Client: The target is an MPN domain-containing protein, with this sequence: MKRIRQSHIEEMIDHAKEHDPNECCGILAGTGEDITHLYRVKNSTPSPFRYVMDPKEQLEVMKNAEEKGLELICFYHSHPHTPAFPSDTDIRMAVESGWVDFGYALVSLEEKGKPTVNFFMIDSEGAVIPEDYAVV

The starting minibinder is: MTLELLQKMYATYKYNFSEALAEQGPGGKLPPDQAKAAEEQGETLIDEAAKNPEMAEVKAKVEAFKAMALQ

Predicted starting complex, target first:
């Protein structure tokens, strides 16, 4: 079960609100299932319906995480207008990119006064598996 | 950087700009802002791949796709 700090939940929500009505994205890192670091990543194609992590920033995050002995645990992104659940586009991106058997956190601002955060795993066949998480 | 991570970044790059090209229809070209992004993102991946000879195949794939997407 993934463990995440309350401050990182709040930061993902803040990040999503700052970019509303466009999607935001980032990377959650740590060791095993313990998420200890959050990296905001530029969405290089701002849109309400999709995101593209800027490759330069993604490489910088990977370098920083490696220097700190951290693993990439989860990607996060926001849905300004839809539920906190992976879209068909999100699933295809995961399968086509090979980021499968990997964690995805979704932040929904569908109800602007009631943000929601859900965690999933997407497998190599594109199945979406809800994951429980603990706030630490 | 591992080879596996760079391969996934290439696959993401290819998927994104293949979708952008498909939106333009047959014979279409990337709009100027997306063409600029494809060039810059492709160069970023090429530069990273060039740091390690083990990544030469990924470098060649990025070069080929970028050339096709920007023609």
């Amino acid at each position: 079960m993934k463990r995440i700090r309350q401050s990182h939940i709040e930061e993902m929500i803040d990040h999503a609100k700052e970019h509303d009505p466009n999607e935001c994205c980032g990377i959650l890192a740590g060791t095993g299932e313990d998420i200890t670091h959050l990296y905001r990543v530029k969405n290089s194609t701002p849109s309400p319906f999709r995101y593209v992590m800027d490759p330069k920033e993604q490489l910088e995050v990977m370098k920083n995480a490696e220097e700190k002995g951290l693993e990439l645990i989860c990607f996060y992104h926001s849905h300004p207008h839809t539920p906190a659940f992976p879209s068909d586009t999100d699933i295809r991106m995961a399968v086509e990119s090979g980021w499968v058997d990997f964690g995805y956190a979704l932040v929904s601002l569908e109800e602007k006064g009631k943000p929601t955060v859900n965690f999933f795993m997407i497998d190599s066949e594109g199945a979406v598996i809800p994951e429980d998480y603990a706030v630490v | 950087m591992t080879l596996e991570l760079l391969q996934k970044m290439y696959a993401t790059y290819k998927y994104n700009f293949s979708e952008a090209l498909a939106e333009q229809g047959p014979g279409g070209k990337l709009p100027p802002d997306q063409a600029k992004a494809a060039e810059e993102q492709g160069e970023t991946l090429i530069d990273e791949a060039a740091k390690n000879p083990e990544m030469a195949e990924v470098k060649a794939k990025v070069e080929a796709f970028k050339a096709m997407a920007l023609q």

Consultant: All structures and outcomes here are computed predictions, not measurements.

Client: What happens with glutamine in place of the binder's Lys8, which lies in the first helix against the target's Gly98 and Trp99?

Consultant: That variant ranks lower, so the starting design remains the template, the best design so far. Glutamine keeps the Trp99 contact and hydrogen-bonds to the Gly98 backbone. Lysine's longer hydrocarbon stem may fit better beside the tryptophan ring.

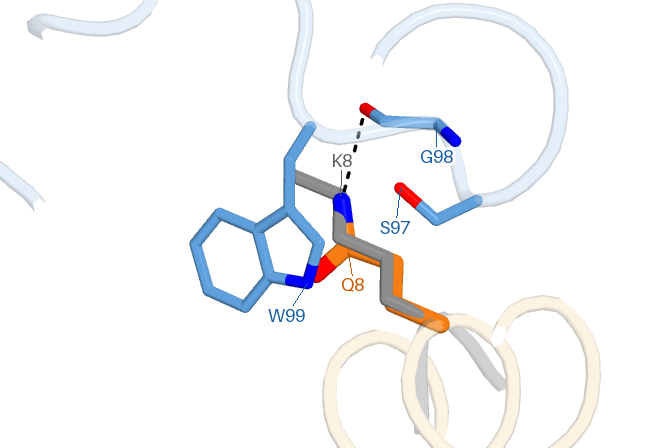
Glutamine (orange) in place of the binder's Lys8 (gray), with the target's Ser97, Gly98 and Trp99 in blue. Each close-up shows one of several predicted models, with close polar atoms joined by dashes; a bond that most other predictions lack is treated as absent in the text.

Client: Farther along that helix, Glu23 forms a salt bridge with the target's Arg50. What about isoleucine there?

Consultant: The ranking is about the same, and the template stays. Isoleucine makes no lasting contact with the target, which suggests that the bridge adds little, as is common for charge pairs exposed to water.

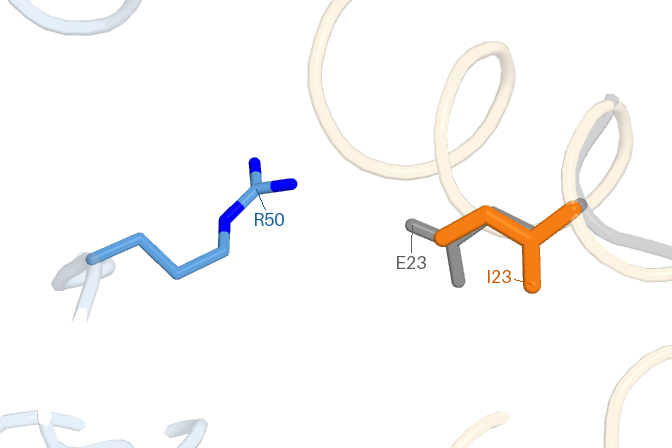
Isoleucine in place of the binder's Glu23, with the target's Arg50.

Client: Suppose alanine goes in place of Leu5 and threonine in place of Ala11. The leucine touches the target's Met62 and Trp99, and Ala11 touches its Ser97.

Consultant: This pair ranks lower and is dropped. Thr11 hydrogen-bonds to the backbone of the target's Ser97, while Ala5 loses the leucine's contacts. Less hydrophobic packing is a plausible cause, though the replacements cannot be judged separately.

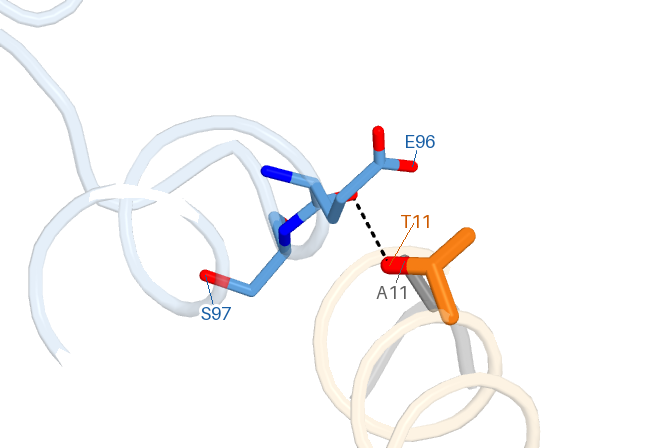
Threonine in place of the binder's Ala11, with the target's Glu96 and Ser97.

Client: And isoleucine in place of Lys8, with leucine in place of Ala11? The originals meet the target's stretch from Ser97 to Trp99.

Consultant: The variant ranks far lower, leaving the template as it is. It cannot be placed reliably on the target, so there are no new contacts to interpret. Perhaps this stretch has no room for one or both branched side chains.

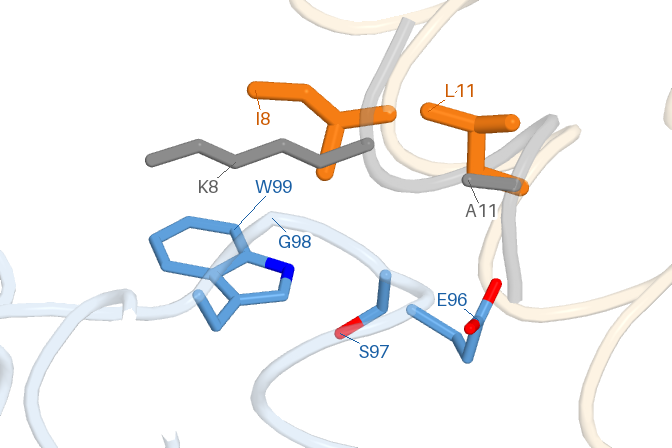
Isoleucine and leucine in place of the binder's Lys8 and Ala11, with the target's Glu96, Ser97, Gly98 and Trp99.

Client: Ala20, also in the first helix, has no consistent partner on the target. How does methionine do there?

Consultant: It ranks higher, and the variant becomes the template. Met20 reaches the target's loop residues Thr45 and Arg50. Its long, flexible side chain probably covers their nonpolar portions across a gap that alanine cannot span.

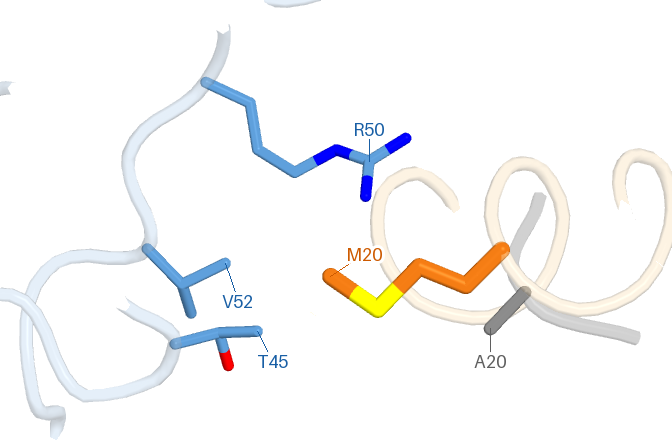
Methionine in place of the binder's Ala20, with the target's Thr45, Arg50 and Val52.

Client: Take arginine in place of both Tyr15 and Gln41. The tyrosine hydrogen-bonds to the target's Arg92 and rests against Arg92, Met93 and Glu96. The glutamine, in the binder's second helix, hydrogen-bonds to the target's Ser44 and touches Pro55.

Consultant: That combination ranks far lower and is set aside. No dependable binding arrangement emerges. Arg15 might be repelled by the target's Arg92, or Arg41 might be too long for its site, but either explanation is conjecture.

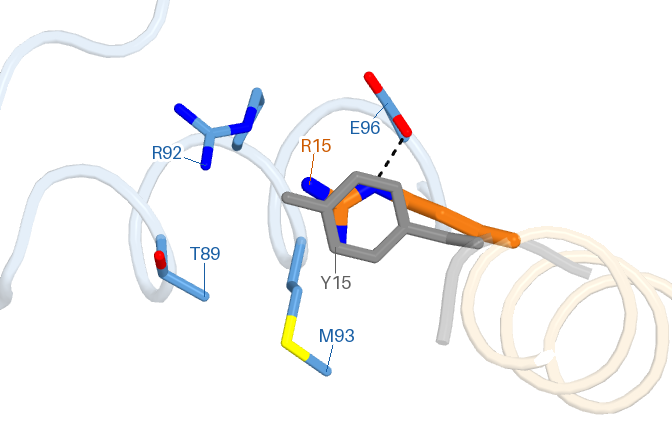
Arginine in place of the binder's Tyr15, with the target's Thr89, Arg92, Met93 and Glu96.

Client: What about phenylalanine in place of that same Tyr15, plus valine in place of Thr44, a second-helix residue lying against the target's Pro55 and Lys56?

Consultant: Together they rank higher, and both join the template. Phe15 gives up the hydrogen bond but keeps the ring's packing and adds the target's Thr89. Val44 keeps threonine's partners, and the binder's Glu19 gains a salt bridge to the target's Arg92. Each replacement removes a hydroxyl, which may make these surfaces easier to bury, but neither can be credited alone.

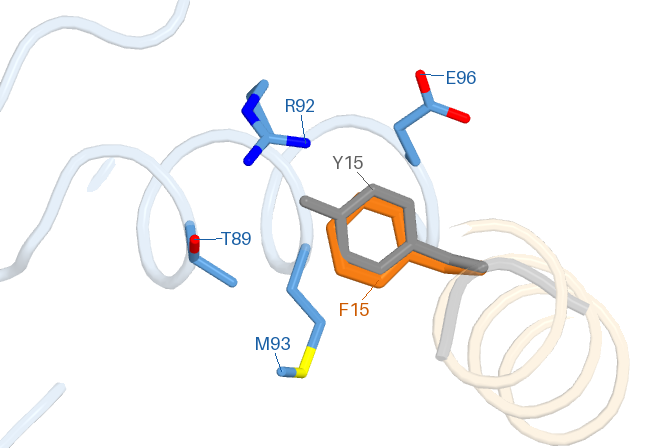
Phenylalanine in place of the binder's Tyr15, with the target's Thr89, Arg92, Met93 and Glu96.

Client: Phe15 now lies across the target's Thr89, Arg92, Met93 and Glu96. What does isoleucine do in its place?

Consultant: It ranks lower, so phenylalanine stays. On the target, isoleucine keeps Met93 and Glu96 and picks up Ser97, but loses Thr89 and Arg92. A broad, flat ring seems to span this helical surface better than a short, branched chain.

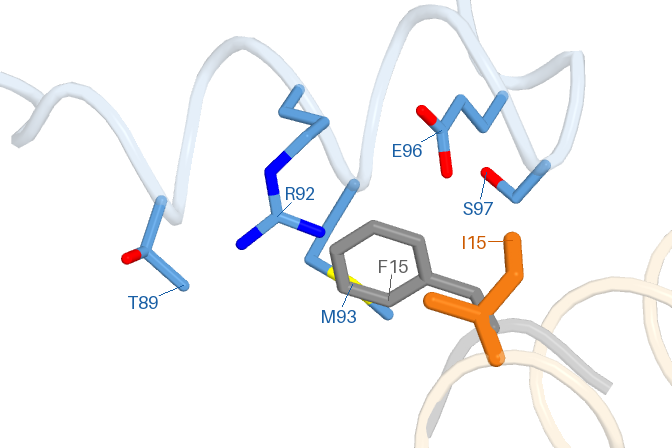
Isoleucine in place of the binder's Phe15, with the target's Thr89, Arg92, Met93, Glu96 and Ser97.

Client: Suppose tyrosine returns in place of Phe15, with methionine in place of Gln41, the hydrogen-bond partner of the target's Ser44.

Consultant: This ranks far lower, and neither is kept. Tyr15 regains its hydrogen bond to the target's Arg92 but loses Thr89, and the salt bridge from the binder's Glu19 disappears. Met41 touches the target's Ser44, Val52 and Pro55 without glutamine's hydrogen bond. The cost could come from the rearrangement around Arg92, the missing amide, or both.

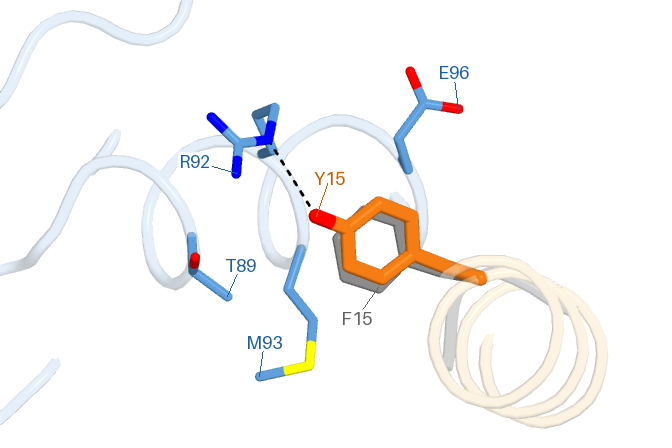
Tyrosine in place of the binder's Phe15, with the target's Thr89, Arg92, Met93 and Glu96.

Client: At the binder's tip, Met1 touches the target's Leu59 and Met62. How does isoleucine compare?

Consultant: It ranks about level, and the template keeps methionine. Isoleucine holds on to Leu59 alone. A chain end is often mobile, which may be why losing the Met62 contact matters little.

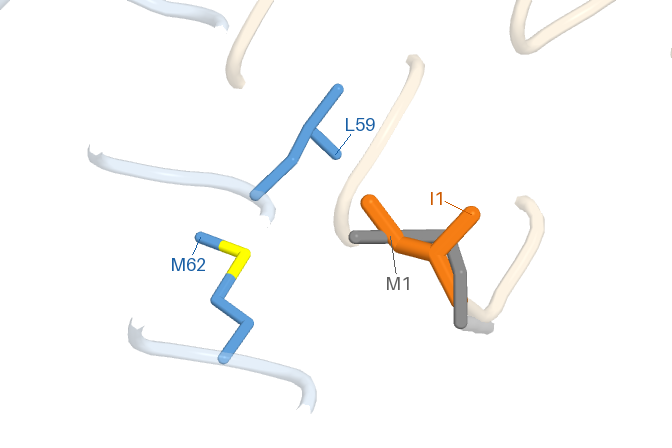
Isoleucine in place of the binder's Met1, with the target's Leu59 and Met62.

Client: And asparagine in place of Gln41, which still meets the target's Ser44 and Pro55?

Consultant: This variant ranks higher and is the new template. Asparagine preserves both the Ser44 hydrogen bond and the Pro55 contact, while the binder's Phe17 now settles against the target's Thr45. The shorter amide may let the binder sit closer to this loop.

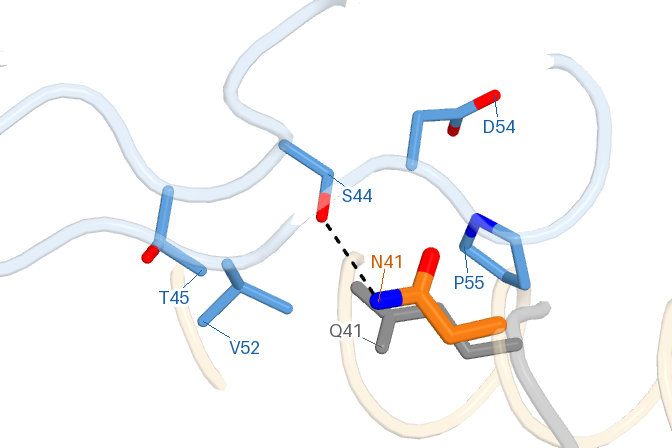
Asparagine in place of the binder's Gln41, with the target's Ser44, Thr45, Val52, Asp54 and Pro55.

Client: Tyr10, in the first helix, makes no regular contact with the target. What about phenylalanine there?

Consultant: The ranking hardly moves, so tyrosine remains. Phenylalanine does not engage the target either, and the hydroxyl appears unimportant to the predicted interface.

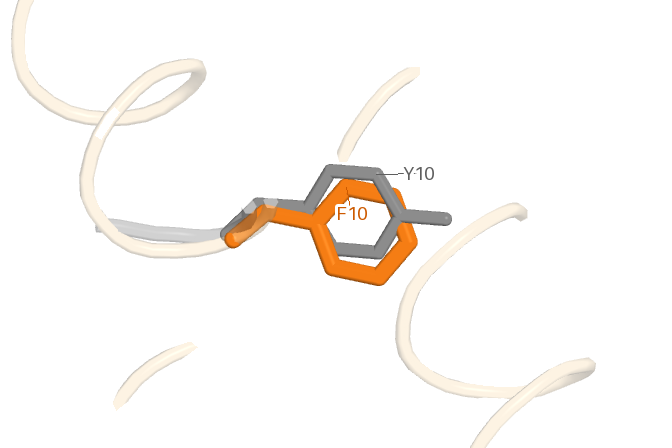
Phenylalanine in place of the binder's Tyr10, with no target residue near enough to show.

Client: How about methionine in place of Asn16, which touches the target's Val52?

Consultant: It comes out roughly even and is not adopted. Methionine extends over the target's Arg50, Val52, Thr89 and Met93. The binder's Thr12 also gains contact with Met93, while its Phe15 loses Thr89. The new packing may come partly at the ring's expense, leaving no net benefit.

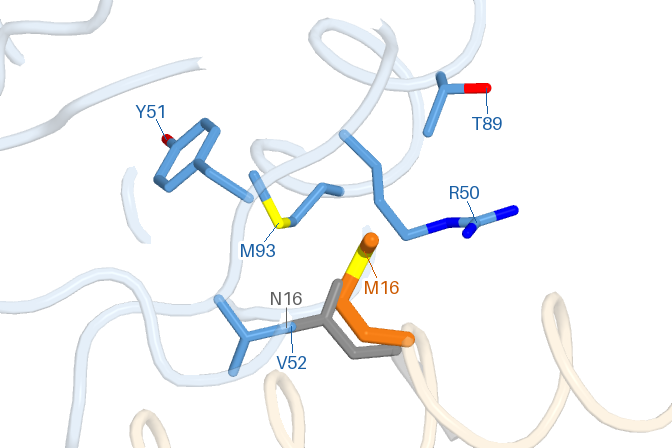
Methionine in place of the binder's Asn16, with the target's Arg50, Tyr51, Val52, Thr89 and Met93.

Client: In the second helix, Glu48 leans on the target's Leu59. What if arginine takes its place?

Consultant: The variant ranks about the same, and Glu48 stays. Arginine also leans on Leu59. Since opposite charges do equally well, the contact probably depends on the hydrocarbon stem that both side chains offer.

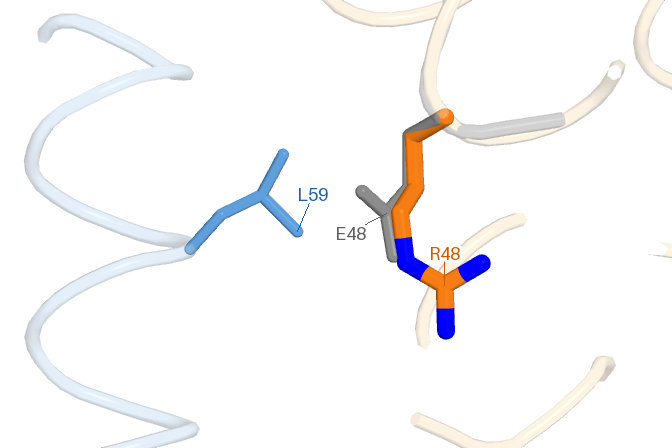
Arginine in place of the binder's Glu48, with the target's Leu59.

Client: Consider aspartate in place of Glu19 and glutamine in place of Glu23. Those glutamates form salt bridges with the target's Arg92 and Arg50, respectively.

Consultant: There is no real change in rank, and the template holds. Asp19 bridges to both arginines, Gln23 only grazes Arg50, and the binder's Lys8 loses a hydrogen bond that it makes in the template to the backbone of the target's Gly98. Gains and losses may cancel, or these polar contacts may each be worth little.

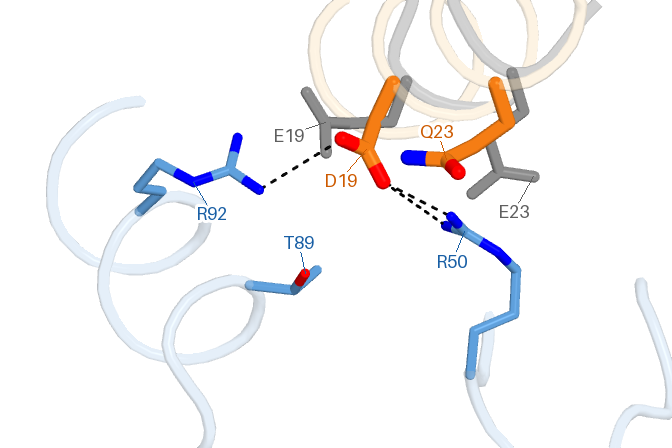
Aspartate and glutamine in place of the binder's Glu19 and Glu23, with the target's Arg50, Thr89 and Arg92.

Client: What about leucine in place of both Ala37 and Val44 in the second helix? The alanine just brushes the target's Ser44 and Thr45, and the valine sits against its Pro55 and Lys56.

Consultant: The pair ranks lower and is not carried forward. Leu37 presses on the target's Ser44, and Leu44 adds its Leu59 to valine's partners. Meanwhile, the binder's Met9 loses the target's Met62, and the binder's Phe17 and Met20 both lose Thr45. Extra bulk at either position may prop the first helix away from the target.

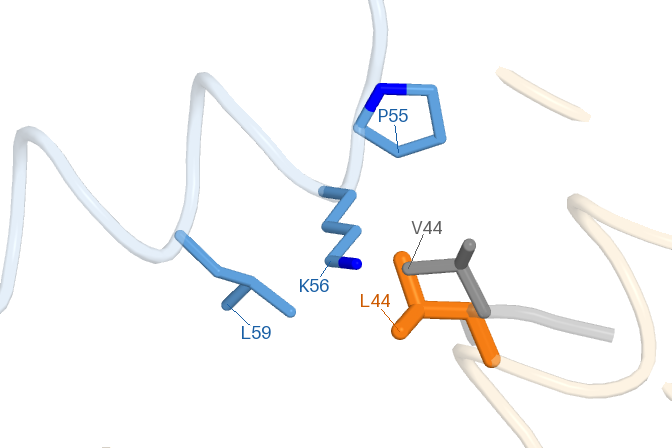
Leucine in place of the binder's Val44, with the target's Pro55, Lys56 and Leu59.

Client: Thr12, in the first helix, makes only glancing contact with the target's Met93, Ser97 and Trp99. How does leucine fare there?

Consultant: It ranks alongside the template, which keeps threonine. Leucine makes fuller contact with those same residues, and the contacts do not explain why that brings no gain.

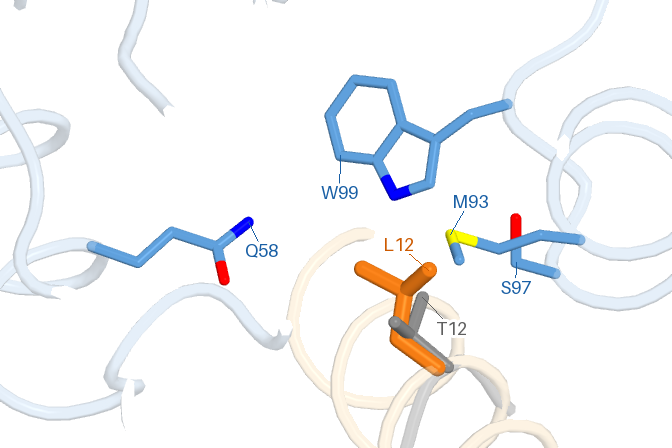
Leucine in place of the binder's Thr12, with the target's Gln58, Met93, Ser97 and Trp99.

Client: Which design ranks highest overall?

Consultant: The current template, which ranks far higher than the start and has a confidently predicted interface. It carries phenylalanine in place of Tyr15, methionine in place of Ala20, asparagine in place of Gln41 and valine in place of Thr44.

Its sequence is: MTLELLQKMYATYKFNFSEMLAEQGPGGKLPPDQAKAAEENGEVLIDEAAKNPEMAEVKAKVEAFKAMALQ

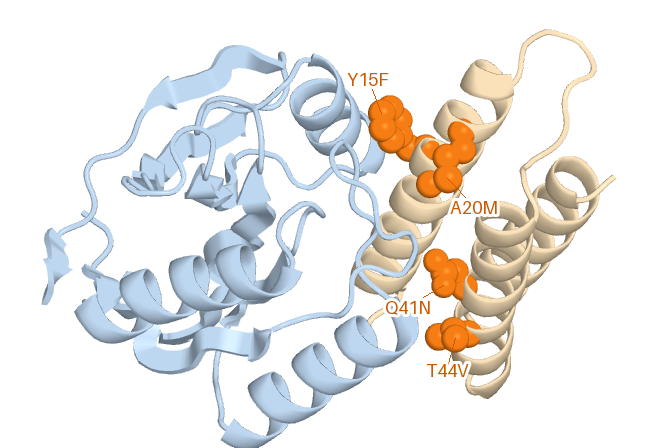
The whole final complex, with the target in pale blue, the binder in pale orange and the side chains that differ from the start as orange spheres.

Client: So what does this target want from a binder?

Consultant: The predictions favor nonpolar side chains sized to their sites. On the binder's first helix, that means phenylalanine at position 15, across the target's Thr89, Arg92, Met93 and Glu96, and a long, flexible methionine at 20, reaching its Thr45 and Arg50. The binder's Leu5 and Lys8 cover the target's Trp99, and its small Ala11 sits by Ser97. Its Met9, never varied, lies against the target's Pro55, Gln58, Leu59 and Met62.

On the second helix, they favor a short amide at 41 that hydrogen-bonds to the target's Ser44. Valine at binder position 44 fits against the target's Pro55 and Lys56, though its benefit appears only together with Phe15. Binder positions 1, 10, 12, 16, 19, 23 and 48 tolerate the replacements tried, so added contacts do not necessarily improve predicted binding.

The predictions argue against glutamine at binder position 8 and isoleucine at 15. They also disfavor several pairs in which blame cannot be divided: alanine at 5 with threonine at 11, branched hydrophobic residues at 8 and 11, arginines at 15 and 41, tyrosine at 15 with methionine at 41, and leucines at 37 and 44.